Interviewer: The target is bis(5'-adenosyl)-triphosphatase from Microsporidia, with this sequence: MKFGHIDIPEGHVVVKTANSFVFVNIRPFLRYHLLISPIRITKTLRDMTEAETADLFNTGKVCMKALEFYAKDFTMTLQDGEAAGQTVPHVHIHLIPRLPNDLKVNNDIYRKGALECNYDDDDRVRLNRSFEEMSKEASYLREKFLPYFQQDQFK

The starting minibinder is: KPTMTKEDFEENVEWLAKQALRNEKNPFYKIGEEFKKQIGKDRKEAIEKAGEKFFEVYLKYYQ

A model of the two together, with the target as the first chain:
């Protein structure tokens, strides 16, 4: 799968719908910090079709249901455009499960590099997760997600 | 309704411990501190014991 110019290995994809894919984060801010993108490389939300937009947000909603084994609350955010903080020019949702008091300052979810994609950060590449750790997480989540996406035969 | 099993907590222990230590008010904070002390002695036992305690606390807060 392509995320902007970045090749996302199939082993790092949790689920793929008709118009979207869900993948694990190379440097998650909190446990199970997922990314959700349209399959078509679109730079801004306004350039997405109605069907693509509906599928993207429905995929996010179903991911929340699939993650309820872990957390009841979620931060779901989208930075549309460079001025908003988009670093990869491809629409993506950050889906972040939230636990009580998981951050000392709740707004740190929007600061401290939490929403950076980190694929091109040469100075901090050692803070990224290994390929194998990402593959293990994606495989584990794929098993957890299967009942929630298997019902939808239109993917 | 939470469906996290004891095995699911064992899978998540290292992350939950690291995450909990970010905030003293985190309901898992004390488990995270104990895990940090024990991981250097016996990694497998530390994971299993912390997983059990995370599961117990989780049931109190998320049932």
């Amino acid at each position: 799968m392509k995320f902007g110019h970045i090749d996302i290995p199939e082993g790092h994809v949790v689920v793929k719908t008709a118009n979207s894919f869900v993948f694990v984060n190379i440097r998650p801010f909190l446990r199970y910090h997922l990314l959700i993108s349209p399959i078509r490389i679109t730079k801004t939300l306004r350039d997405m079709t109605e069907a693509e937009t509906a599928d993207l947000f429905n995929t996010g909603k179903v991911c929340m249901k699939a993650l309820e084994f872990y957390a009841k609350d979620f931060t779901m955010t989208l930075q549309d455009g460079e001025a908003a903080g988009q670093t990869v020019p491809h629409v993506h949702i950050h889906l972040i499960p939230r636990l009580p008091n998981d951050l000392k300052v709740n707004n740190d979810i929007y600061r401290k590099g939490a929403l950076e994609c980190n694929y091109d950060d040469d100075d901090r590449v050692r803070l990224n997760r290994s390929f194998e750790e990402m593959s293990k997480e994606a495989s584990y989540l794929r098993e957890k997600f299967l009942p929630y996406f298997q019902q939808d035969q239109f993917k | 309704k939470p469906t996290m099993t004891k095995e699911d907590f064992e899978e998540n222990v290292e992350w939950l411990a690291k995450q909990a230590l970010r905030n003293e008010k985190n309901p898992f904070y004390k488990i995270g501190e104990e895990f940090k002390k024990q991981i250097g002695k016996d990694r497998k036992e530390a994971i299993e014991k912390a997983g059990e305690k995370f599961f117990e606390v989780y049931l109190k807060y998320y049932q």

Designer: Every structure and effect here comes from computational prediction, not measurement.

Interviewer: Does Pro2→Ala + Asn12→Tyr + Asn26→Arg + Tyr61→Phe in the binder hurt or help binding?

Designer: It is predicted to hurt badly, leaving no reliable pose. In the starting design, our reference, Asn12 hydrogen-bonds to the target's Arg31 and Tyr32, and Asn26 to the backbone of its Asn101. Larger side chains may not fit there. Pro2 and Tyr61 contribute little contact, but no single mutation can be blamed.

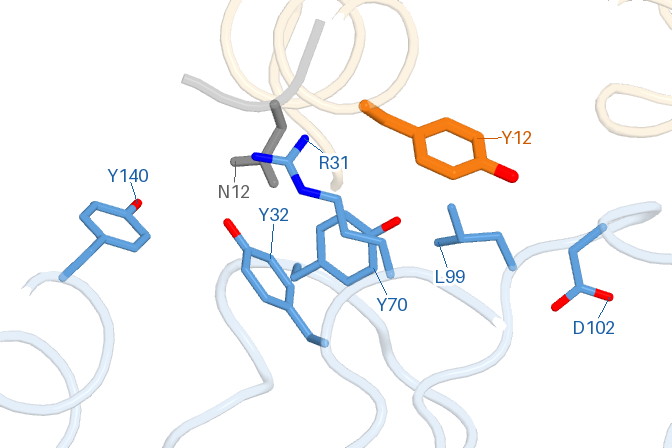
Asn12→Tyr near the target's Arg31, Tyr32 and Tyr70, with old side chains gray, new ones orange and target residues blue. Throughout, dashed lines are the polar contacts of just the one model drawn; a bond that most other predictions lack is treated as absent in the text.

Interviewer: What does Thr3→Asn + Trp15→Met + Tyr58→Trp do to the strength of the complex?

Designer: It weakens it, by prediction. Thr3 only grazes the target's Phe69, Trp15 rests against its Pro28, Leu30 and Arg31, and Tyr58 hydrogen-bonds to the Phe69 backbone. The mutant's placement is too uncertain to show what replaces these contacts.

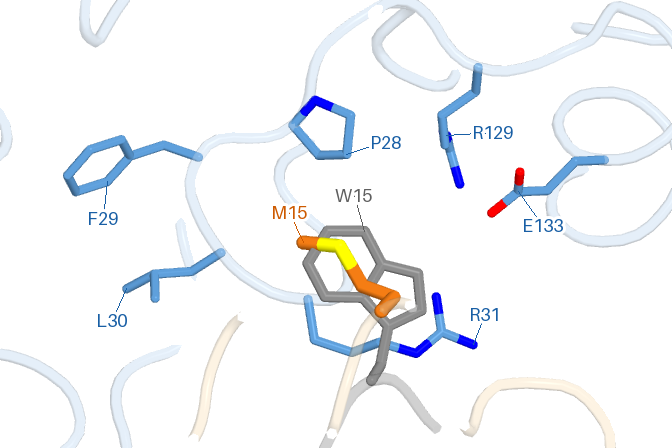
Trp15→Met beside the target's Pro28, Phe29, Leu30 and Arg31.

Interviewer: Does Lys18→Arg + Ile39→Lys + Tyr58→Trp + Tyr61→Ile strengthen the binder's hold?

Designer: Yes, predicted binding improves, and this becomes the reference. Position 58, in the third helix, trades its hydrogen bond for packing against the target's Tyr70 and Leu99, while the binder's Tyr62 leaves Leu99. Ile61 brushes the target's Pro100, and positions 18 and 39 make no lasting contact. Tryptophan's broad ring plausibly suits this hydrophobic patch, though its effect isn't isolated.

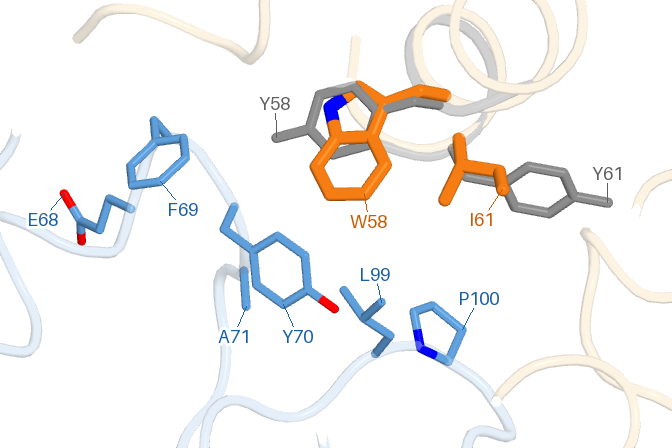
Tyr58→Trp + Tyr61→Ile near the target's Tyr70, Leu99 and Pro100.

Interviewer: What is your best estimate for Asp8→Phe + Trp15→Arg + Gln19→Trp + Asn26→His?

Designer: Much weaker binding, by this estimate, with no dependable pose. Phenylalanine cannot reproduce Asp8's hydrogen bond to the target's Tyr140 or its salt bridge with Lys144. Arg15 would bring positive charge near the target's Arg31, and Trp19 adds bulk where glutamine bonds to that residue's backbone. Asn26 has only glancing contacts to lose.

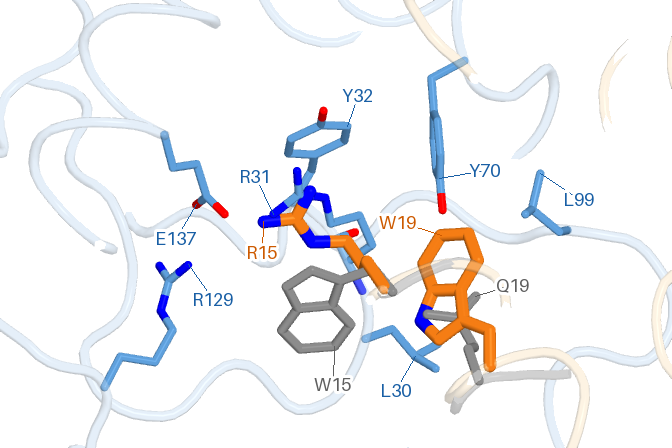
Gln19→Trp + Trp15→Arg, laid onto the reference pose, near the target's Leu30, Arg31 and Tyr32.

Interviewer: Would Asn12→Asp + Leu16→Tyr + Gln19→Met + Trp58→Tyr make a stronger or weaker candidate?

Designer: Far weaker, the prediction suggests, and it finds no convincing position. Asn12, Leu16 and Trp58 all lean on the target's Tyr70, so that residue's surroundings change at once. Methionine also cannot make Gln19's hydrogen bond to the target's Arg31 backbone. Which change matters most is unclear.

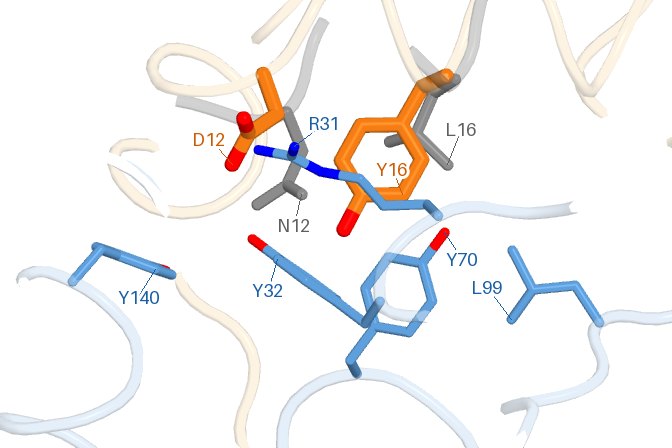
Asn12→Asp + Leu16→Tyr, laid onto the reference pose, near the target's Arg31, Tyr32 and Tyr70.

Interviewer: Tell me whether Met4→Ile + Asp8→Gln + Glu11→Asp hurts or helps.

Designer: It hurts predicted binding severely, and the pose is unresolved. In the reference, Met4 lies against the target's Phe69 and Tyr70, and Glu11 against its Tyr140. Branched isoleucine and shorter aspartate may not reach as well, while neutral Gln8 forfeits the salt bridge to the target's Lys144.

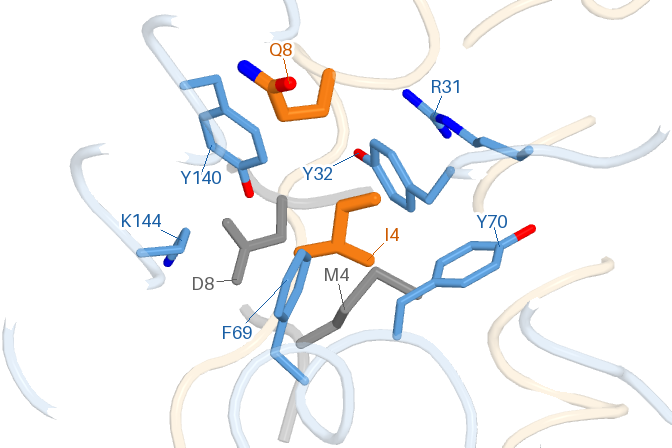
Met4→Ile + Asp8→Gln near the target's Phe69, Tyr70, Tyr140 and Lys144.

Interviewer: How does Thr3→Asn + Asn12→Asp + Val13→Ala affect the complex?

Designer: It strengthens the modelled complex and becomes the reference. The pose shifts. Asn3 packs against the target's Phe69 and makes backbone hydrogen bonds with Phe69 and Lys144. Asp12 replaces asparagine's hydrogen bonds with a salt bridge to the target's Arg31, which may outweigh sitting near the negative Glu137. Position 13 stays off the interface.

The binder's Met4 also reaches the target's Tyr32, and Asp8 gives up Lys144 while gaining a backbone hydrogen bond to Arg31. Asn3 and Asp12 each appear in an earlier, poorer mutant, so context seems to matter.

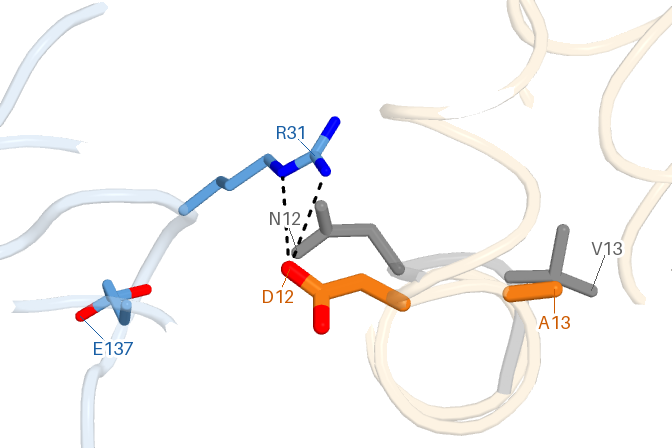
Asn12→Asp + Val13→Ala with the target's Arg31 and Glu137, the old binder laid onto the new pose.

Interviewer: Does Met4→Leu + Phe9→Met + Asn26→Ser tighten the hold on the target?

Designer: No, computed binding gets much weaker, and the binder shifts. Met4's packing against the target's Tyr32, Phe69 and Tyr70 disappears, as does Phe9's against Tyr70. Ser26 loses the hydrogen bond to the target's Asp102 backbone. Leu16 and Gln19 pick up Tyr70, apparently without compensating. Hydrophobic character alone seems insufficient at positions 4 and 9.

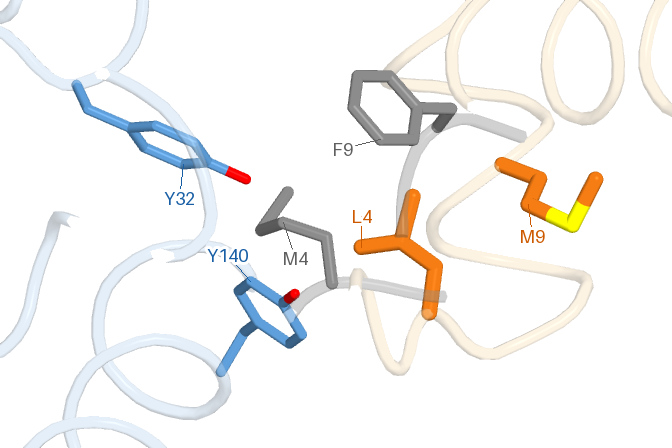
Met4→Leu + Phe9→Met with the target's Tyr32 and Tyr140, the old binder laid onto the new pose.

Interviewer: Could you estimate whether Asp8→Asn + Asn26→Asp + Phe28→His + Trp58→Phe strengthens, weakens or preserves binding?

Designer: It weakens it greatly, by this estimate. Asn8 keeps the backbone bond to the target's Arg31 but loses Tyr140. Asp26 no longer bonds to the target's Asp102, perhaps because their charges repel. Both His28 and Phe58 lose the target's Leu99, and Phe58, lacking tryptophan's ring NH, also drops the hydrogen bond now seen to the Tyr70 backbone.

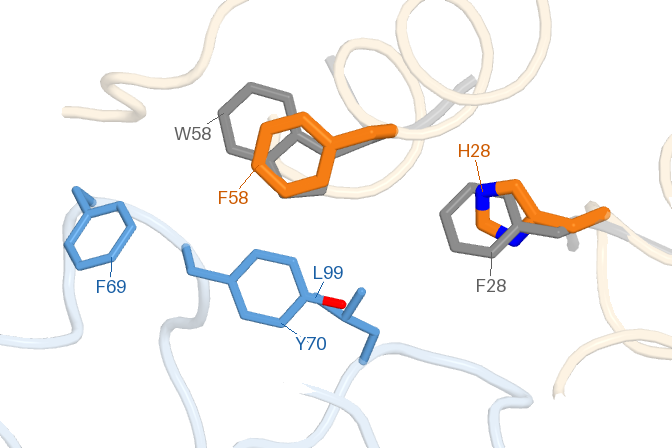
Trp58→Phe + Phe28→His near the target's Phe69, Tyr70 and Leu99.

Interviewer: Is Asp8→Ser + Glu11→Ser + Leu16→Val + Phe28→Tyr a stronger or weaker candidate?

Designer: Much weaker in the prediction, with no trustworthy arrangement. The serines remove the acids that engage the target's Tyr140 and Lys136. Valine shortens the side chain resting on its Arg31, and Tyr28 adds a hydroxyl near its hydrophobic Leu99. Any of these could contribute.

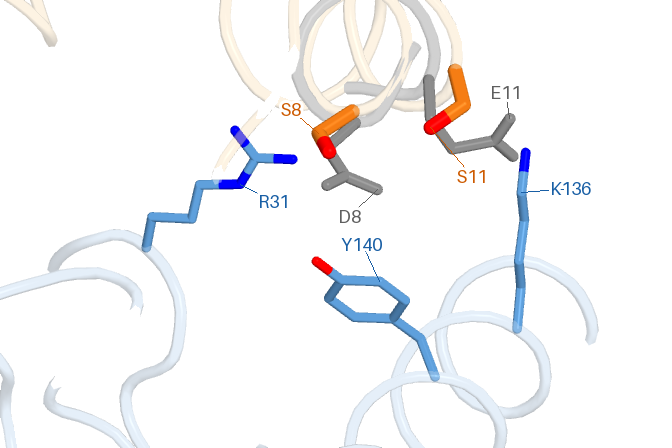
Asp8→Ser + Glu11→Ser near the target's Arg31, Lys136 and Tyr140.

Interviewer: Does Pro2→Val + Glu11→Arg + Gln19→Asn + Tyr62→Met hurt or help?

Designer: It hurts considerably, as modelled. Position 11 exchanges a salt bridge with the target's Lys136 for likely repulsion from Arg31. The shorter Asn19 only skims the target's Leu30. Met62 still lies along target residues 70 to 72 but loses tyrosine's hydrogen bonds to the Glu68 backbone and Lys72. Val2 gains packing on the target's Lys144, apparently too little to make up for this.

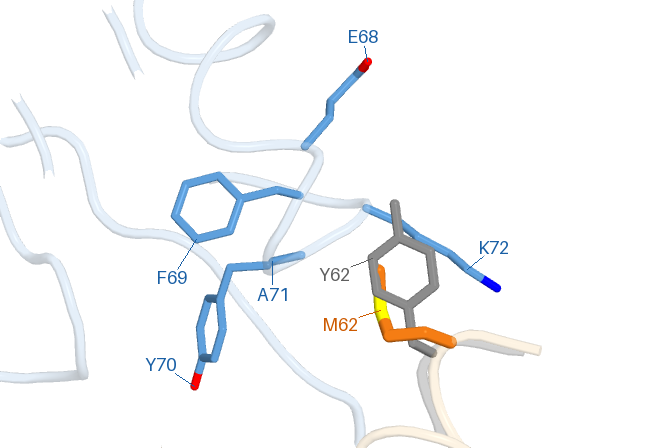
Tyr62→Met beside the target's Glu68, Tyr70, Ala71 and Lys72.

Interviewer: What does Gly32→Ala + Phe55→Tyr + Trp58→Tyr + Ile61→Tyr do to the complex?

Designer: It sharply weakens the predicted complex, and no clear pose emerges. Trp58 and Ile61 both cover the target's Leu99, and tyrosines may fit that patch less well. The binder's Gly32 and Phe55 have no stable target contacts, so any effect from them might come through its own fold.

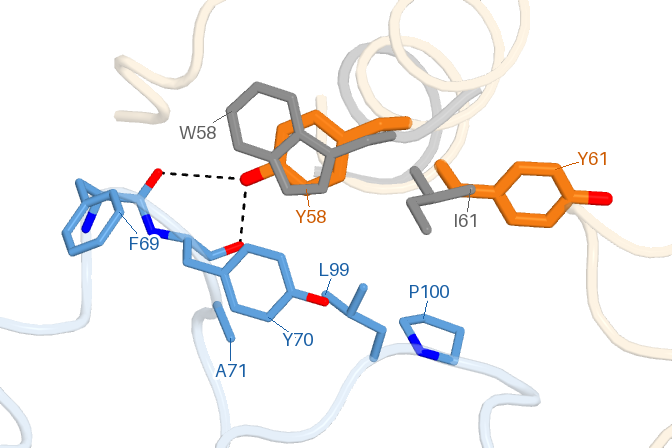
Trp58→Tyr + Ile61→Tyr near the target's Tyr70, Leu99 and Pro100.

Interviewer: Does Asn3→Thr + Asp12→Asn + Arg18→Lys + Trp58→Tyr strengthen the hold?

Designer: No, predicted binding falls a long way. These all restore starting residues, and the pose moves. Thr3 loses its backbone hydrogen bonds, Asn12 swaps the salt bridge for hydrogen bonds to the target's Arg31 and Tyr32, and Tyr58 disengages. Position 18 remains out of contact. This supports Asn3, Asp12 and Trp58 as a group, without ranking them.

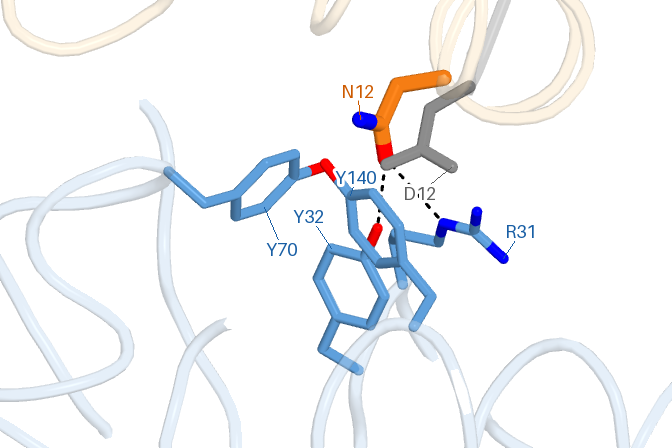
Asp12→Asn near the target's Arg31, Tyr32 and Tyr70, the old binder laid onto the new pose.

Interviewer: What is your estimate for Met4→Phe alone?

Designer: It weakens binding greatly, by this estimate, and the binder has no well-defined placement. Here the cause is isolated. Methionine nestles among the target's Tyr32, Phe69 and Tyr70. Since the isoleucine and leucine mutants also fare poorly, albeit with other changes, I infer that this site prefers a flexible, unbranched chain.

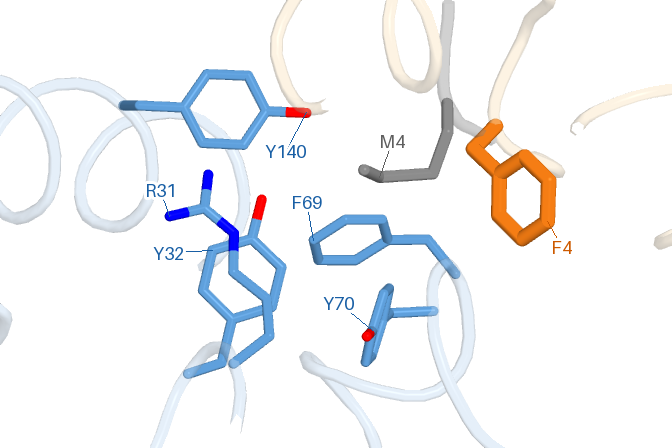
Met4→Phe near the target's Tyr32, Phe69 and Tyr70.

Interviewer: Would Trp15→Met alone be a stronger or weaker candidate?

Designer: Stronger, the prediction indicates, and it becomes the reference. Methionine keeps the target's Pro28 and Arg31 but releases Phe29 and Leu30. Meanwhile the binder's Gln19 gains a hydrogen bond to the Arg31 backbone, and Arg22 packs against Phe29 and bonds to its backbone. The slimmer side chain may let these neighbours approach the target's loop. This same mutation is part of an earlier, weaker mutant, so a combined result can mislead about its parts.

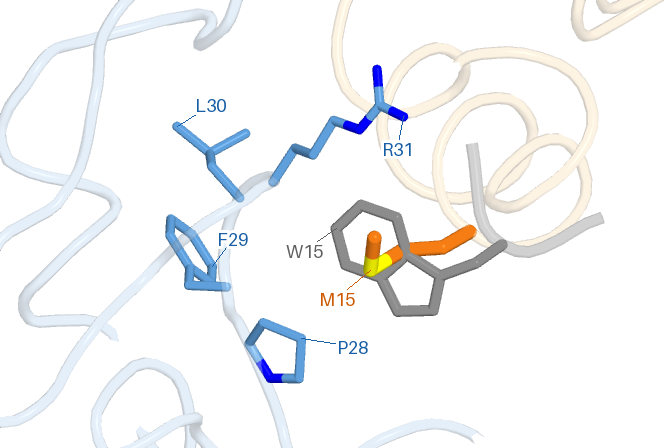
Trp15→Met beside the target's Pro28, Phe29, Leu30 and Arg31.

Interviewer: Does Phe9→Met + Met15→Leu + Leu16→Ile hurt or help?

Designer: It hurts markedly in the prediction. Met9 only grazes the target's Arg31 and Tyr70, where phenylalanine packs against both. Leu15 keeps Pro28 but loses Arg31, which Ile16 retains. Elsewhere, Asn3 loses its backbone bond to the target's Phe69, and Met4 leaves Tyr32. Looser packing around Arg31 may unsettle the binder's N-terminal end.

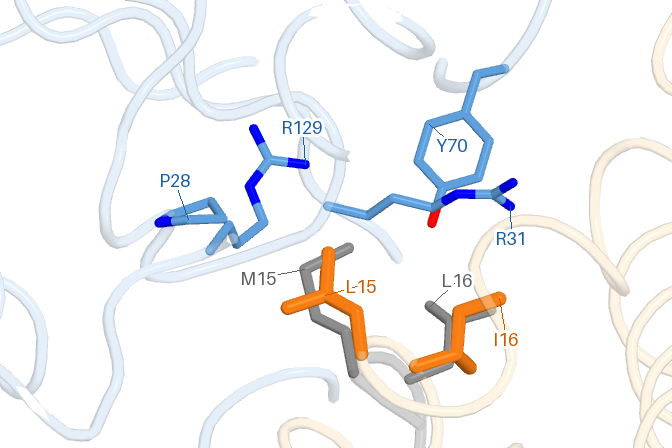
Met15→Leu + Leu16→Ile near the target's Pro28, Arg31 and Tyr70.

Interviewer: Which design is best overall?

Designer: The one carrying Thr3→Asn + Asn12→Asp + Val13→Ala + Trp15→Met + Lys18→Arg + Ile39→Lys + Tyr58→Trp + Tyr61→Ile. It is predicted to bind far better than the start, with a confidently modelled interface: KPNMTKEDFEEDAEMLARQALRNEKNPFYKIGEEFKKQKGKDRKEAIEKAGEKFFEVWLKIYQ

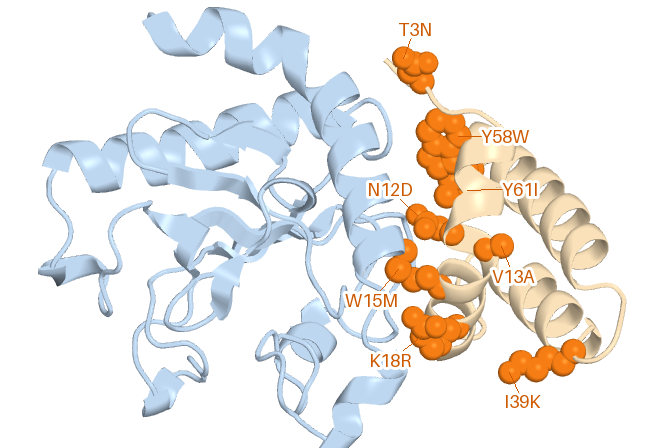
The final complex, with the target pale blue, the binder pale orange and side chains that differ from the start as orange spheres.

Interviewer: What does this target want from a binder?

Designer: The predictions favor a first helix that surrounds the target's Arg31, with Asp12 supplying opposite charge and Phe9, Met15 and Leu16 packing against it. Gln19 and Arg22 hydrogen-bond to that loop's backbone, while acidic Asp8 and Glu11 face the target's Tyr140 and Lys136.

They also favor Asn3 pairing its backbone with the target's Phe69, and flexible Met4 among the neighbouring aromatic rings. Hydrophobic Phe28, Trp58 and Ile61 cover the target's Leu99, Tyr62 lies along its residues 68 to 72, and Asn23 and Asn26 bond to the backbone of its 101 to 103 loop.

They disfavor phenylalanine at position 4 and, in the improved design, tryptophan at 15. On less direct evidence from combined mutations, they also argue against branched chains at 4, positive charge at 11 or 15, losing the acid at 8, and smaller side chains at 9 or 58.